The target is a UrcA family protein from Rhizobiales bacterium UBA3134, possibly a single domain of it. Its site is mostly helical, with a few loop residues, and the binder is a nanobody.

Target sequence: MLVMCLPSVALADREKADMCAVSLQADAKRIYEEVVPSVAASTNIKRIARRQAKLLARAGKIDSANAVASTLQARTCLRLARPGR

Starting nanobody: QVQLQESGGGLVQTGGSLRLSCKASGRTFSIIMMAWSRQAPGKQREFVASINFVLGSTYYSGSVKGRFTVSRDNAKETVYLQMNDLKPEDSAVYYCAALRLLSPDPDGDVEFYWGRGTQVTVSS

Backbone model:
Amino acid sequence: MLVMCLPSVALADREKADMCAVSLQADAKRIYEEVVPSVAASTNIKRIARRQAKLLARAGKIDSANAVASTLQARTCLRLARPGR
Amino acid sequence: QVQLQESGGGLVQTGGSLRLSCKASGRTFSIIMMAWSRQAPGKQREFVASINFVLGSTYYSGSVKGRFTVSRDNAKETVYLQMNDLKPEDSAVYYCAALRLLSPDPDGDVEFYWGRGTQVTVSS
Repeated sequence: MLVMCLPSVALADREKADMCAVSLQADAKRIYEEVVPSVAASTNIKRIARRQAKLLARAGKIDSANAVASTLQARTCLRLARPGR
Repeated sequence: QVQLQESGGGLVQTGGSLRLSCKASGRTFSIIMMAWSRQAPGKQREFVASINFVLGSTYYSGSVKGRFTVSRDNAKETVYLQMNDLKPEDSAVYYCAALRLLSPDPDGDVEFYWGRGTQVTVSS
């Protein structure tokens, strides 16, 4: 019987990124959490992270004054979830 | 590359203490974070603690918060895990990890390194 667990490869790729993200400041961690599910399907992590940070700031879920810095911090960890690299 | 060597594991009774060390060698100048994880038999590896080299901040899993302390030696590429009030549930192989930036490029690659692990066994 095939159990539809998350693929082992996706979990292994994700483990390093999640470990990096533990030490992010709160706003950066929120951006990371919004973006990381989409990293495998995306060719442009920079654009998606910036877009999600903008949406979170508009919703009041992150501080708009820190959004650029928080996005850069989140991207450092998001790189580790990139497929094939 | 980067090599990580853990030490300080052993056998200790419940309520006891151990101090783990992890020495990084090789291309250590671009390390931005070091961390501790652990893996018990039959379980997935789990995060324990980390220290951010850029910000100086530390983070702990809920299961060890208040009992474990991660720290960095000022003069060495060495991090420590002070483990107090140890419980049988803390028994595991403890792994050191490091995250290294490969370039200053904002979209550049990163590398993640694991140590070989050190066994901690807490007896009742």

Residues are numbered sequentially along each chain, not by an antibody scheme. All structures and outcomes here come from computer prediction rather than an assay. Each step mutates the running best, initially the starting nanobody, which the model cannot place reliably on the target.

Q: In step 1, is predicted binding enhanced by changing Gly108 to Phe in CDR3?

A: No, it is diminished. The mutation trades a flexible glycine for a bulky ring, but neither design docks reliably, so contacts offer no explanation.

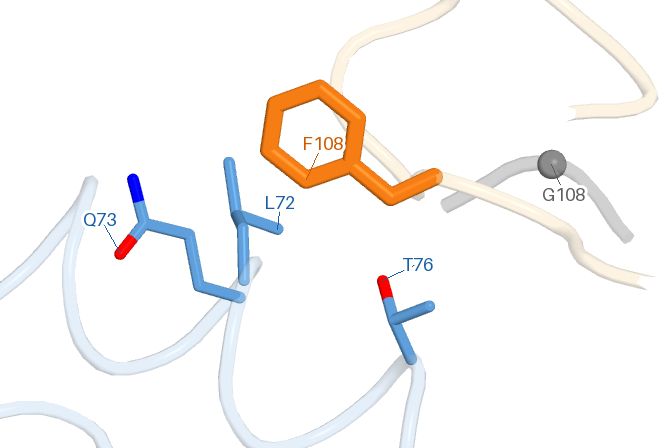
Gly108 to Phe near target Leu72, Gln73 and Thr76, with the old binder overlaid on the new pose (old side chain gray, new orange, target residues blue). In every panel, a dashed line is a polar contact in that particular model; the description keeps to bonds found in a majority of the models.

Q: Would one expect poorer binding from step 2, Ser50 to Asp and Tyr59 to Leu in CDR2, with Val110 to Glu in CDR3?

A: Yes, weaker binding is predicted. The variant adds two negative charges and removes an aromatic ring, and its placement stays uncertain.

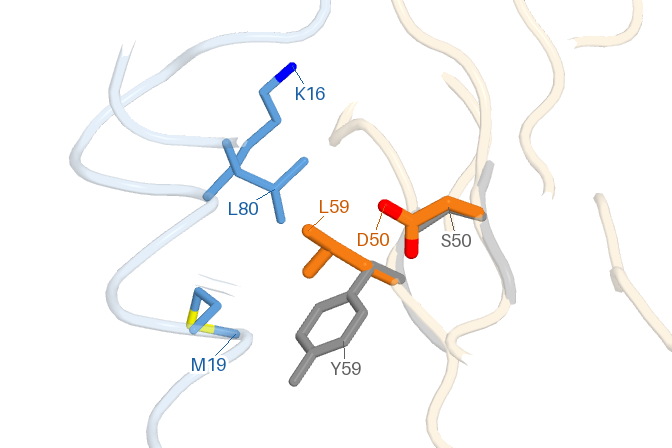
Tyr59 to Leu and Ser50 to Asp with target Lys16, Met19 and Leu80, the old binder overlaid on the new pose.

Q: Does step 3, Tyr59 to Trp, Ala97 to Glu, Asp109 to Pro and Phe112 to Leu, make a weaker or stronger partner?

A: Weaker, the prediction suggests. With one CDR2 and three CDR3 mutations and no dependable structure, the cause cannot be traced.

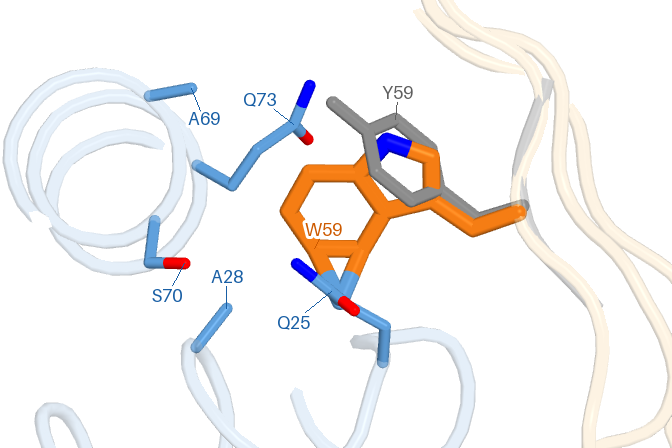
Tyr59 to Trp near target Gln25, Ala69 and Gln73, the old binder overlaid on the new pose.

Q: Does the step 4 variant, Tyr59 to Ser, Ala97 to Leu and Gly108 to Tyr, lose predicted affinity?

A: Yes, it does. CDR2 sheds a ring and CDR3 gains bulk, yet no clear binding mode emerges.

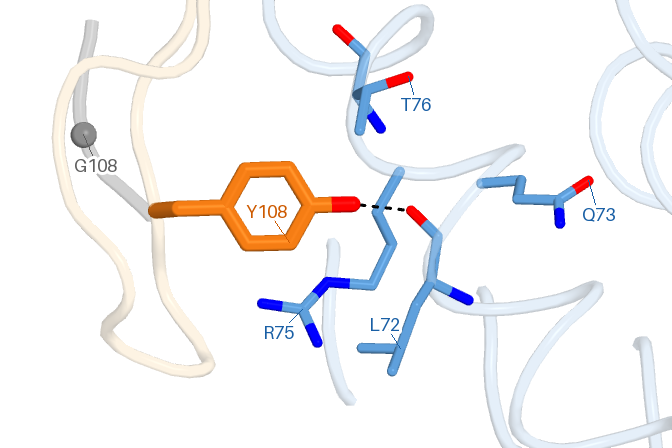
Gly108 to Tyr near target Leu72, Gln73, Arg75 and Thr76.

Q: Is modelled binding enhanced in step 5 by Ser57 to Gly, Leu99 to Gly, Asp109 to Glu and Val110 to Leu?

A: No, it is diminished. Two glycines may loosen the loops, but there are no trustworthy contacts to check. The starting nanobody remains the running best.

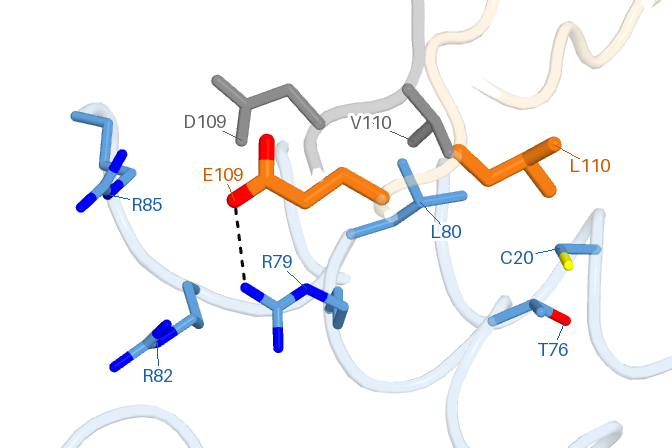
Val110 to Leu and Asp109 to Glu near target Thr76, Arg79, Leu80 and Arg82.

Q: Would one expect step 6, Ser30 to Gly, Ser57 to Leu and Leu99 to Val, to bind less well?

A: No, one would expect better binding, and all three mutations carry forward. The nanobody now settles into a defined position, with Val99 of CDR3 resting against target Thr76, whose methyl group suits a nonpolar neighbor. Gly30 in CDR1 and Leu57 in CDR2 make no lasting contact. They could act through loop shape, so Val99 cannot take sole credit.

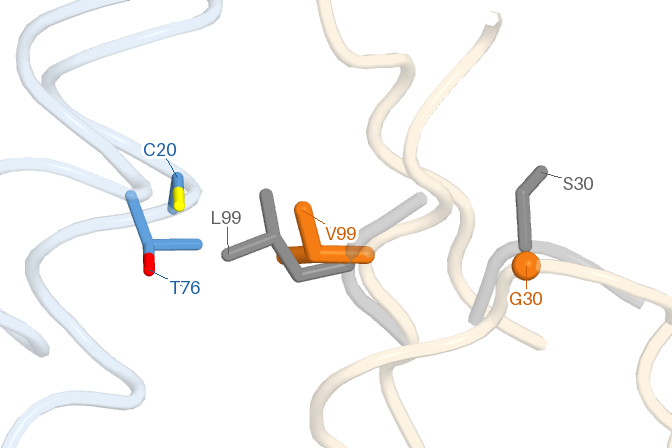
Leu99 to Val and Ser30 to Gly with target Cys20 and Thr76, the old binder overlaid on the new pose.

Q: Does step 7, Asn52 to His in CDR2, give a weaker or stronger partner?

A: Much stronger, by prediction, and it becomes the running best. Asn52 has no consistent hold on the target, whereas His52 lies against target Gln73. The binder's Tyr59 also gains a hydrogen bond to target Asn66. The flat, polar imidazole plausibly fits the glutamine's amide and steadies CDR2 as a whole.

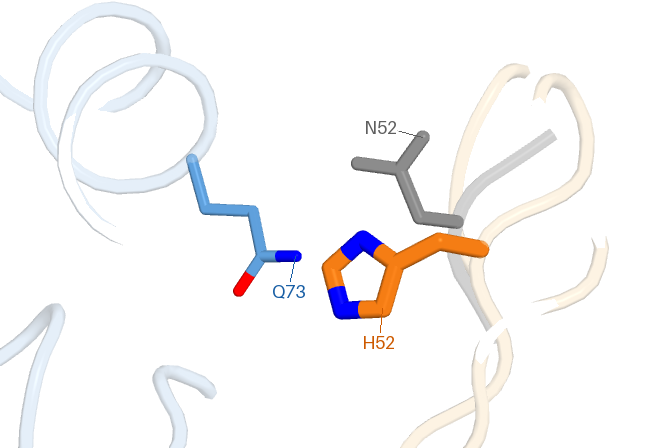
Asn52 to His beside target Gln73.

Q: Is predicted affinity lost in step 8, with Thr58 to Ile, Asp109 to Arg, Val110 to Pro and Phe112 to Leu?

A: No, it rises, and all four mutations are kept. Asp109 only grazes target Arg79 and Arg85. Arg109 forms a salt bridge with target Asp13, leans on Leu80 and hydrogen-bonds to the backbone of Arg82, though it sits near the like-charged Lys16. Pro110 keeps valine's contacts with target Arg79 and Leu80 and adds Thr76, perhaps also stiffening CDR3.

Leu112 covers target Met19 and Cys20 as phenylalanine does, and Ile58 makes no stable contact. Elsewhere, binder Leu55 meets target Gln73 and binder Trp114 meets Ser23, while binder Asp107 loses a backbone hydrogen bond to Arg82. The gain belongs to the set.

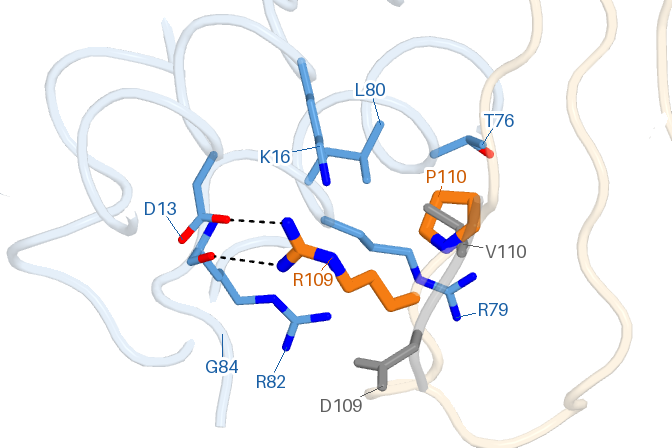
Asp109 to Arg and Val110 to Pro among target Asp13, Lys16, Thr76, Arg79, Leu80 and Arg82.

Q: Is computed binding enhanced in step 9 by returning Arg109 to Asp?

A: No, it is essentially unaltered, and Arg109 stays. Aspartate gives up arginine's contacts, including the salt bridge to target Asp13, but escapes Lys16 and pairs with Arg82. Binder Asp107 regains its backbone hydrogen bond there. Either charge apparently finds a partner, so arginine alone is unlikely to explain step 8.

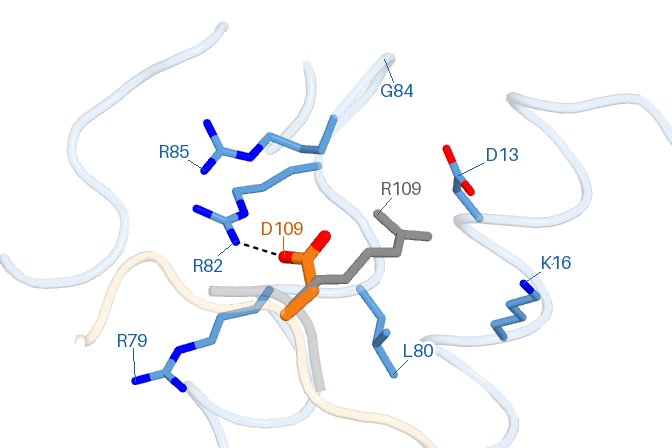
Arg109 to Asp near target Asp13, Lys16 and Arg82.

Q: Would one expect poorer binding from step 10, His52 to Asn, Leu57 to Ser, Arg109 to Asp and Pro110 to Val?

A: Yes, far weaker binding is predicted. Asn52 only brushes target Gln73, and Val110 loses proline's contact with Thr76. Binder Leu55 parts from Gln73, and Tyr59 from Asn66.

Ser57 gains a hydrogen bond to target Gln73 and Val99 rests on Thr76, while Asp109 and Asp107 pair with target Arg82 and Arg75, but these do not compensate. Given steps 7 and 9, losing His52 is a likely contributor.

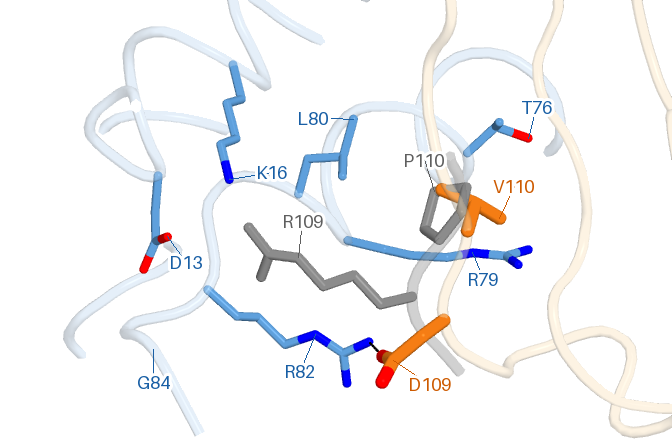
Arg109 to Asp and Pro110 to Val near target Thr76, Arg79, Leu80 and Arg82.

Q: Is the step 11 variant, Tyr59 to Trp, Arg109 to Ala and Leu112 to Ala, a weaker or stronger partner?

A: Far weaker, the model indicates, and its placement becomes unreliable. In the running best, Tyr59 lies against target Gln25, Asn66 and Gln73, hydrogen-bonding to the last two. Tryptophan is larger and lacks the hydroxyl, while the alanines remove the side chains that reach target Asp13, Met19 and Cys20. Any of these could matter.

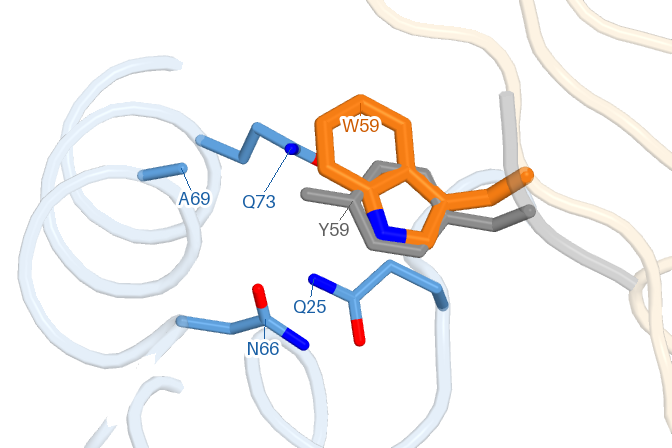
Tyr59 to Trp near target Gln25, Asn66, Ala69 and Gln73.

Q: Does step 12, Val99 to Leu, Leu101 to Ala and Arg109 to Asp, cost predicted affinity?

A: Yes, predicted affinity is lost. Leu99 presses on target Thr76, which Val99 now only skims, and Asp109 behaves as in step 9. However, Ala101 loses leucine's light touch on target Arg79, binder Ala35 leaves Ser23, and binder Leu55 leaves Gln73. Since Asp109 alone is neutral, the other two mutations may be shifting the fit.

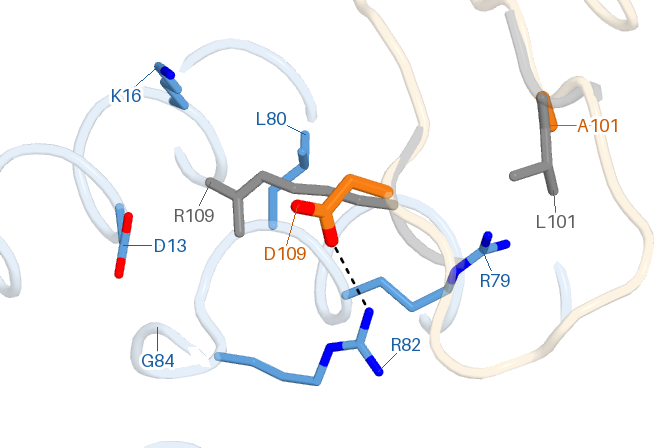
Arg109 to Asp and Leu101 to Ala near target Asp13, Arg79 and Arg82.

Q: Is predicted binding enhanced in step 13 by His52 to Phe, Ala97 to Arg and Leu101 to Gly?

A: No, it is greatly diminished, and no dependable docking remains. Phenylalanine lacks histidine's polar nitrogens beside target Gln73, arginine may crowd the spot where Ala97 grazes target Ser23, and glycine may slacken CDR3. These effects cannot be separated.

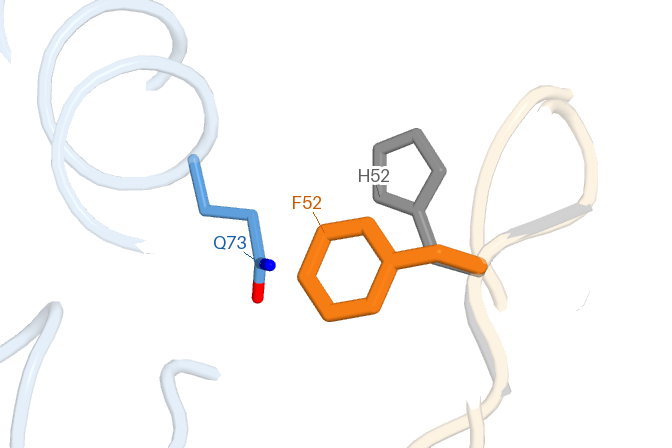
His52 to Phe beside target Gln73, the variant overlaid on the earlier pose.

Q: Would one expect step 14, Leu55 to Phe, Tyr59 to Ser, Val99 to Leu and Pro106 to Trp, to bind less well?

A: Yes, much weaker binding is expected, with no settled position. Serine is probably too short to replace Tyr59's contacts. Large rings also replace Leu55, which sits on target Ala69 and Gln73, and Pro106, which makes a backbone hydrogen bond to target Arg79. No single cause stands out.

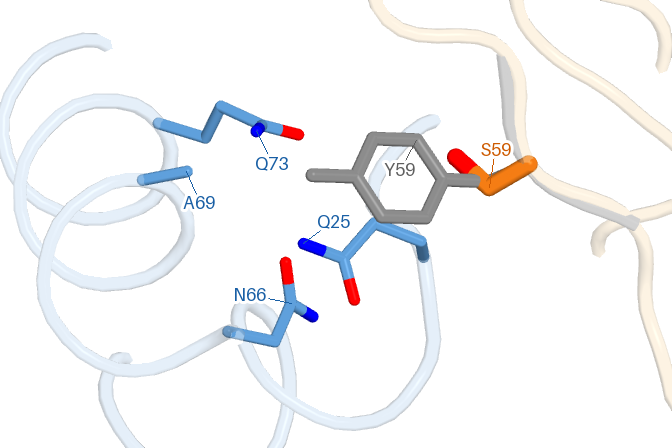
Tyr59 to Ser near target Gln25, Asn66 and Gln73, the variant overlaid on the earlier pose.

Q: Does step 15, Asp107 to Ser, Gly108 to Ala and Arg109 to Lys, yield a weaker or stronger partner?

A: Neither, by prediction, so the running best stands. Ser107 loses the salt bridge to target Arg82, and Ala108 loses glycine's backbone hydrogen bond to Arg79. Lys109 keeps only the hydrogen bond to Arg82's backbone. These polar contacts seem dispensable, perhaps because water can replace them, or because relief from target Lys16 offsets their loss.

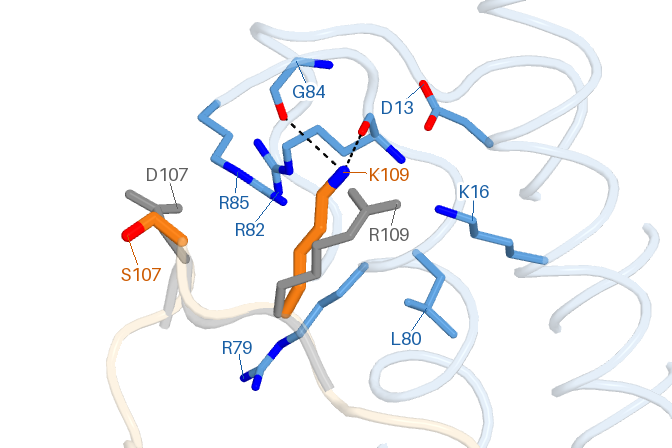
Arg109 to Lys and Asp107 to Ser near target Asp13, Lys16, Arg79 and Arg82.

Q: Does the step 16 variant, Ser50 to Glu, Ala97 to Pro and Gly108 to Asn, lose modelled affinity?

A: Yes, a great deal, along with any reliable placement. Ser50 and Ala97 both lightly touch target Ser23. Glutamate may bury a charge there, and proline may distort the strand entering CDR3. Asn108 could also disturb the backbone facing target Arg79.

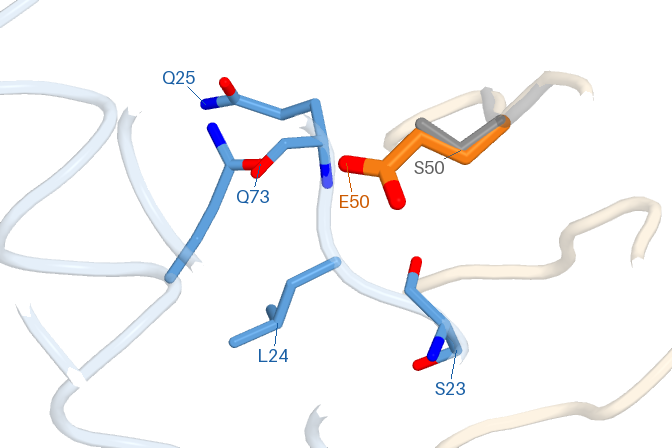
Ser50 to Glu near target Ser23, Leu24 and Gln25, the variant overlaid on the earlier pose.

Q: Is computed binding enhanced in step 17 by Leu55 to Ile, Leu101 to Ala and Arg109 to Glu?

A: No, it is diminished. Ile55 loses leucine's hold on target Ala69 and Gln73, and Ala101 no longer reaches Arg79. Glu109 retains only the contact with target Leu80, and binder Asp107 loses its salt bridge to Arg82. As in step 12, Ala101 accompanies lost packing at position 55, though neither is tested alone.

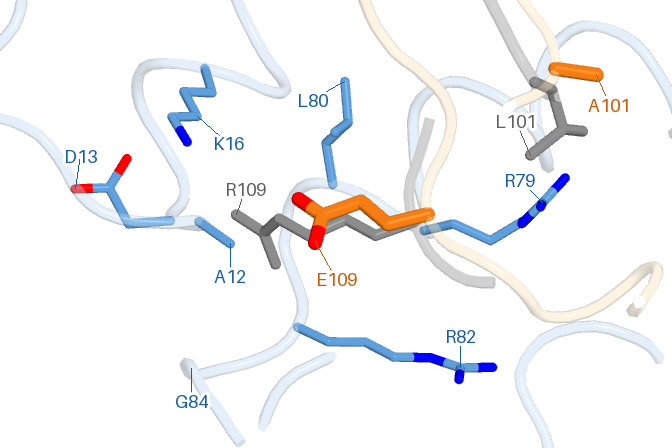
Arg109 to Glu and Leu101 to Ala near target Asp13, Arg79, Leu80 and Arg82.

Q: Which design is best overall?

A: The step 8 design, which combines the mutations of steps 6, 7 and 8. It is predicted to bind far better than the start, with a confidently modelled interface.

Final nanobody: QVQLQESGGGLVQTGGSLRLSCKASGRTFGIIMMAWSRQAPGKQREFVASIHFVLGLIYYSGSVKGRFTVSRDNAKETVYLQMNDLKPEDSAVYYCAAVRLLSPDPDGRPELYWGRGTQVTVSS

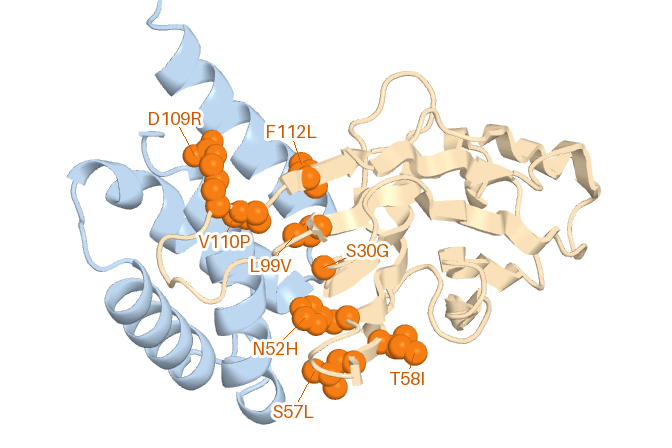
The whole final complex, target pale blue and binder pale orange, with side chains that differ from the start as orange spheres.

Q: What does this target want from a binder?

A: The predictions favor polar rings in CDR2: His52 against target Gln73, the best-isolated gain, and Tyr59 hydrogen-bonding to target Asn66 and Gln73, with aliphatic Leu55 alongside.

In CDR3 they favor nonpolar packing, with Pro110 on target Thr76, Arg79 and Leu80, and Leu112 on Met19 and Cys20. The binder's Ala35 and framework Arg45, Phe47 and Trp114 together cover target Met19 and Val22 through Gln25. Charge at the CDR3 tip appears negotiable: position 109 accepts Arg or Asp, and Lys when 107 and 108 change too.

On the evidence of combined mutations only, the predictions disfavor replacing Tyr59 or Leu55, shortening Leu101, and putting large, charged or backbone-distorting residues at 50 and 97, beside target Ser23.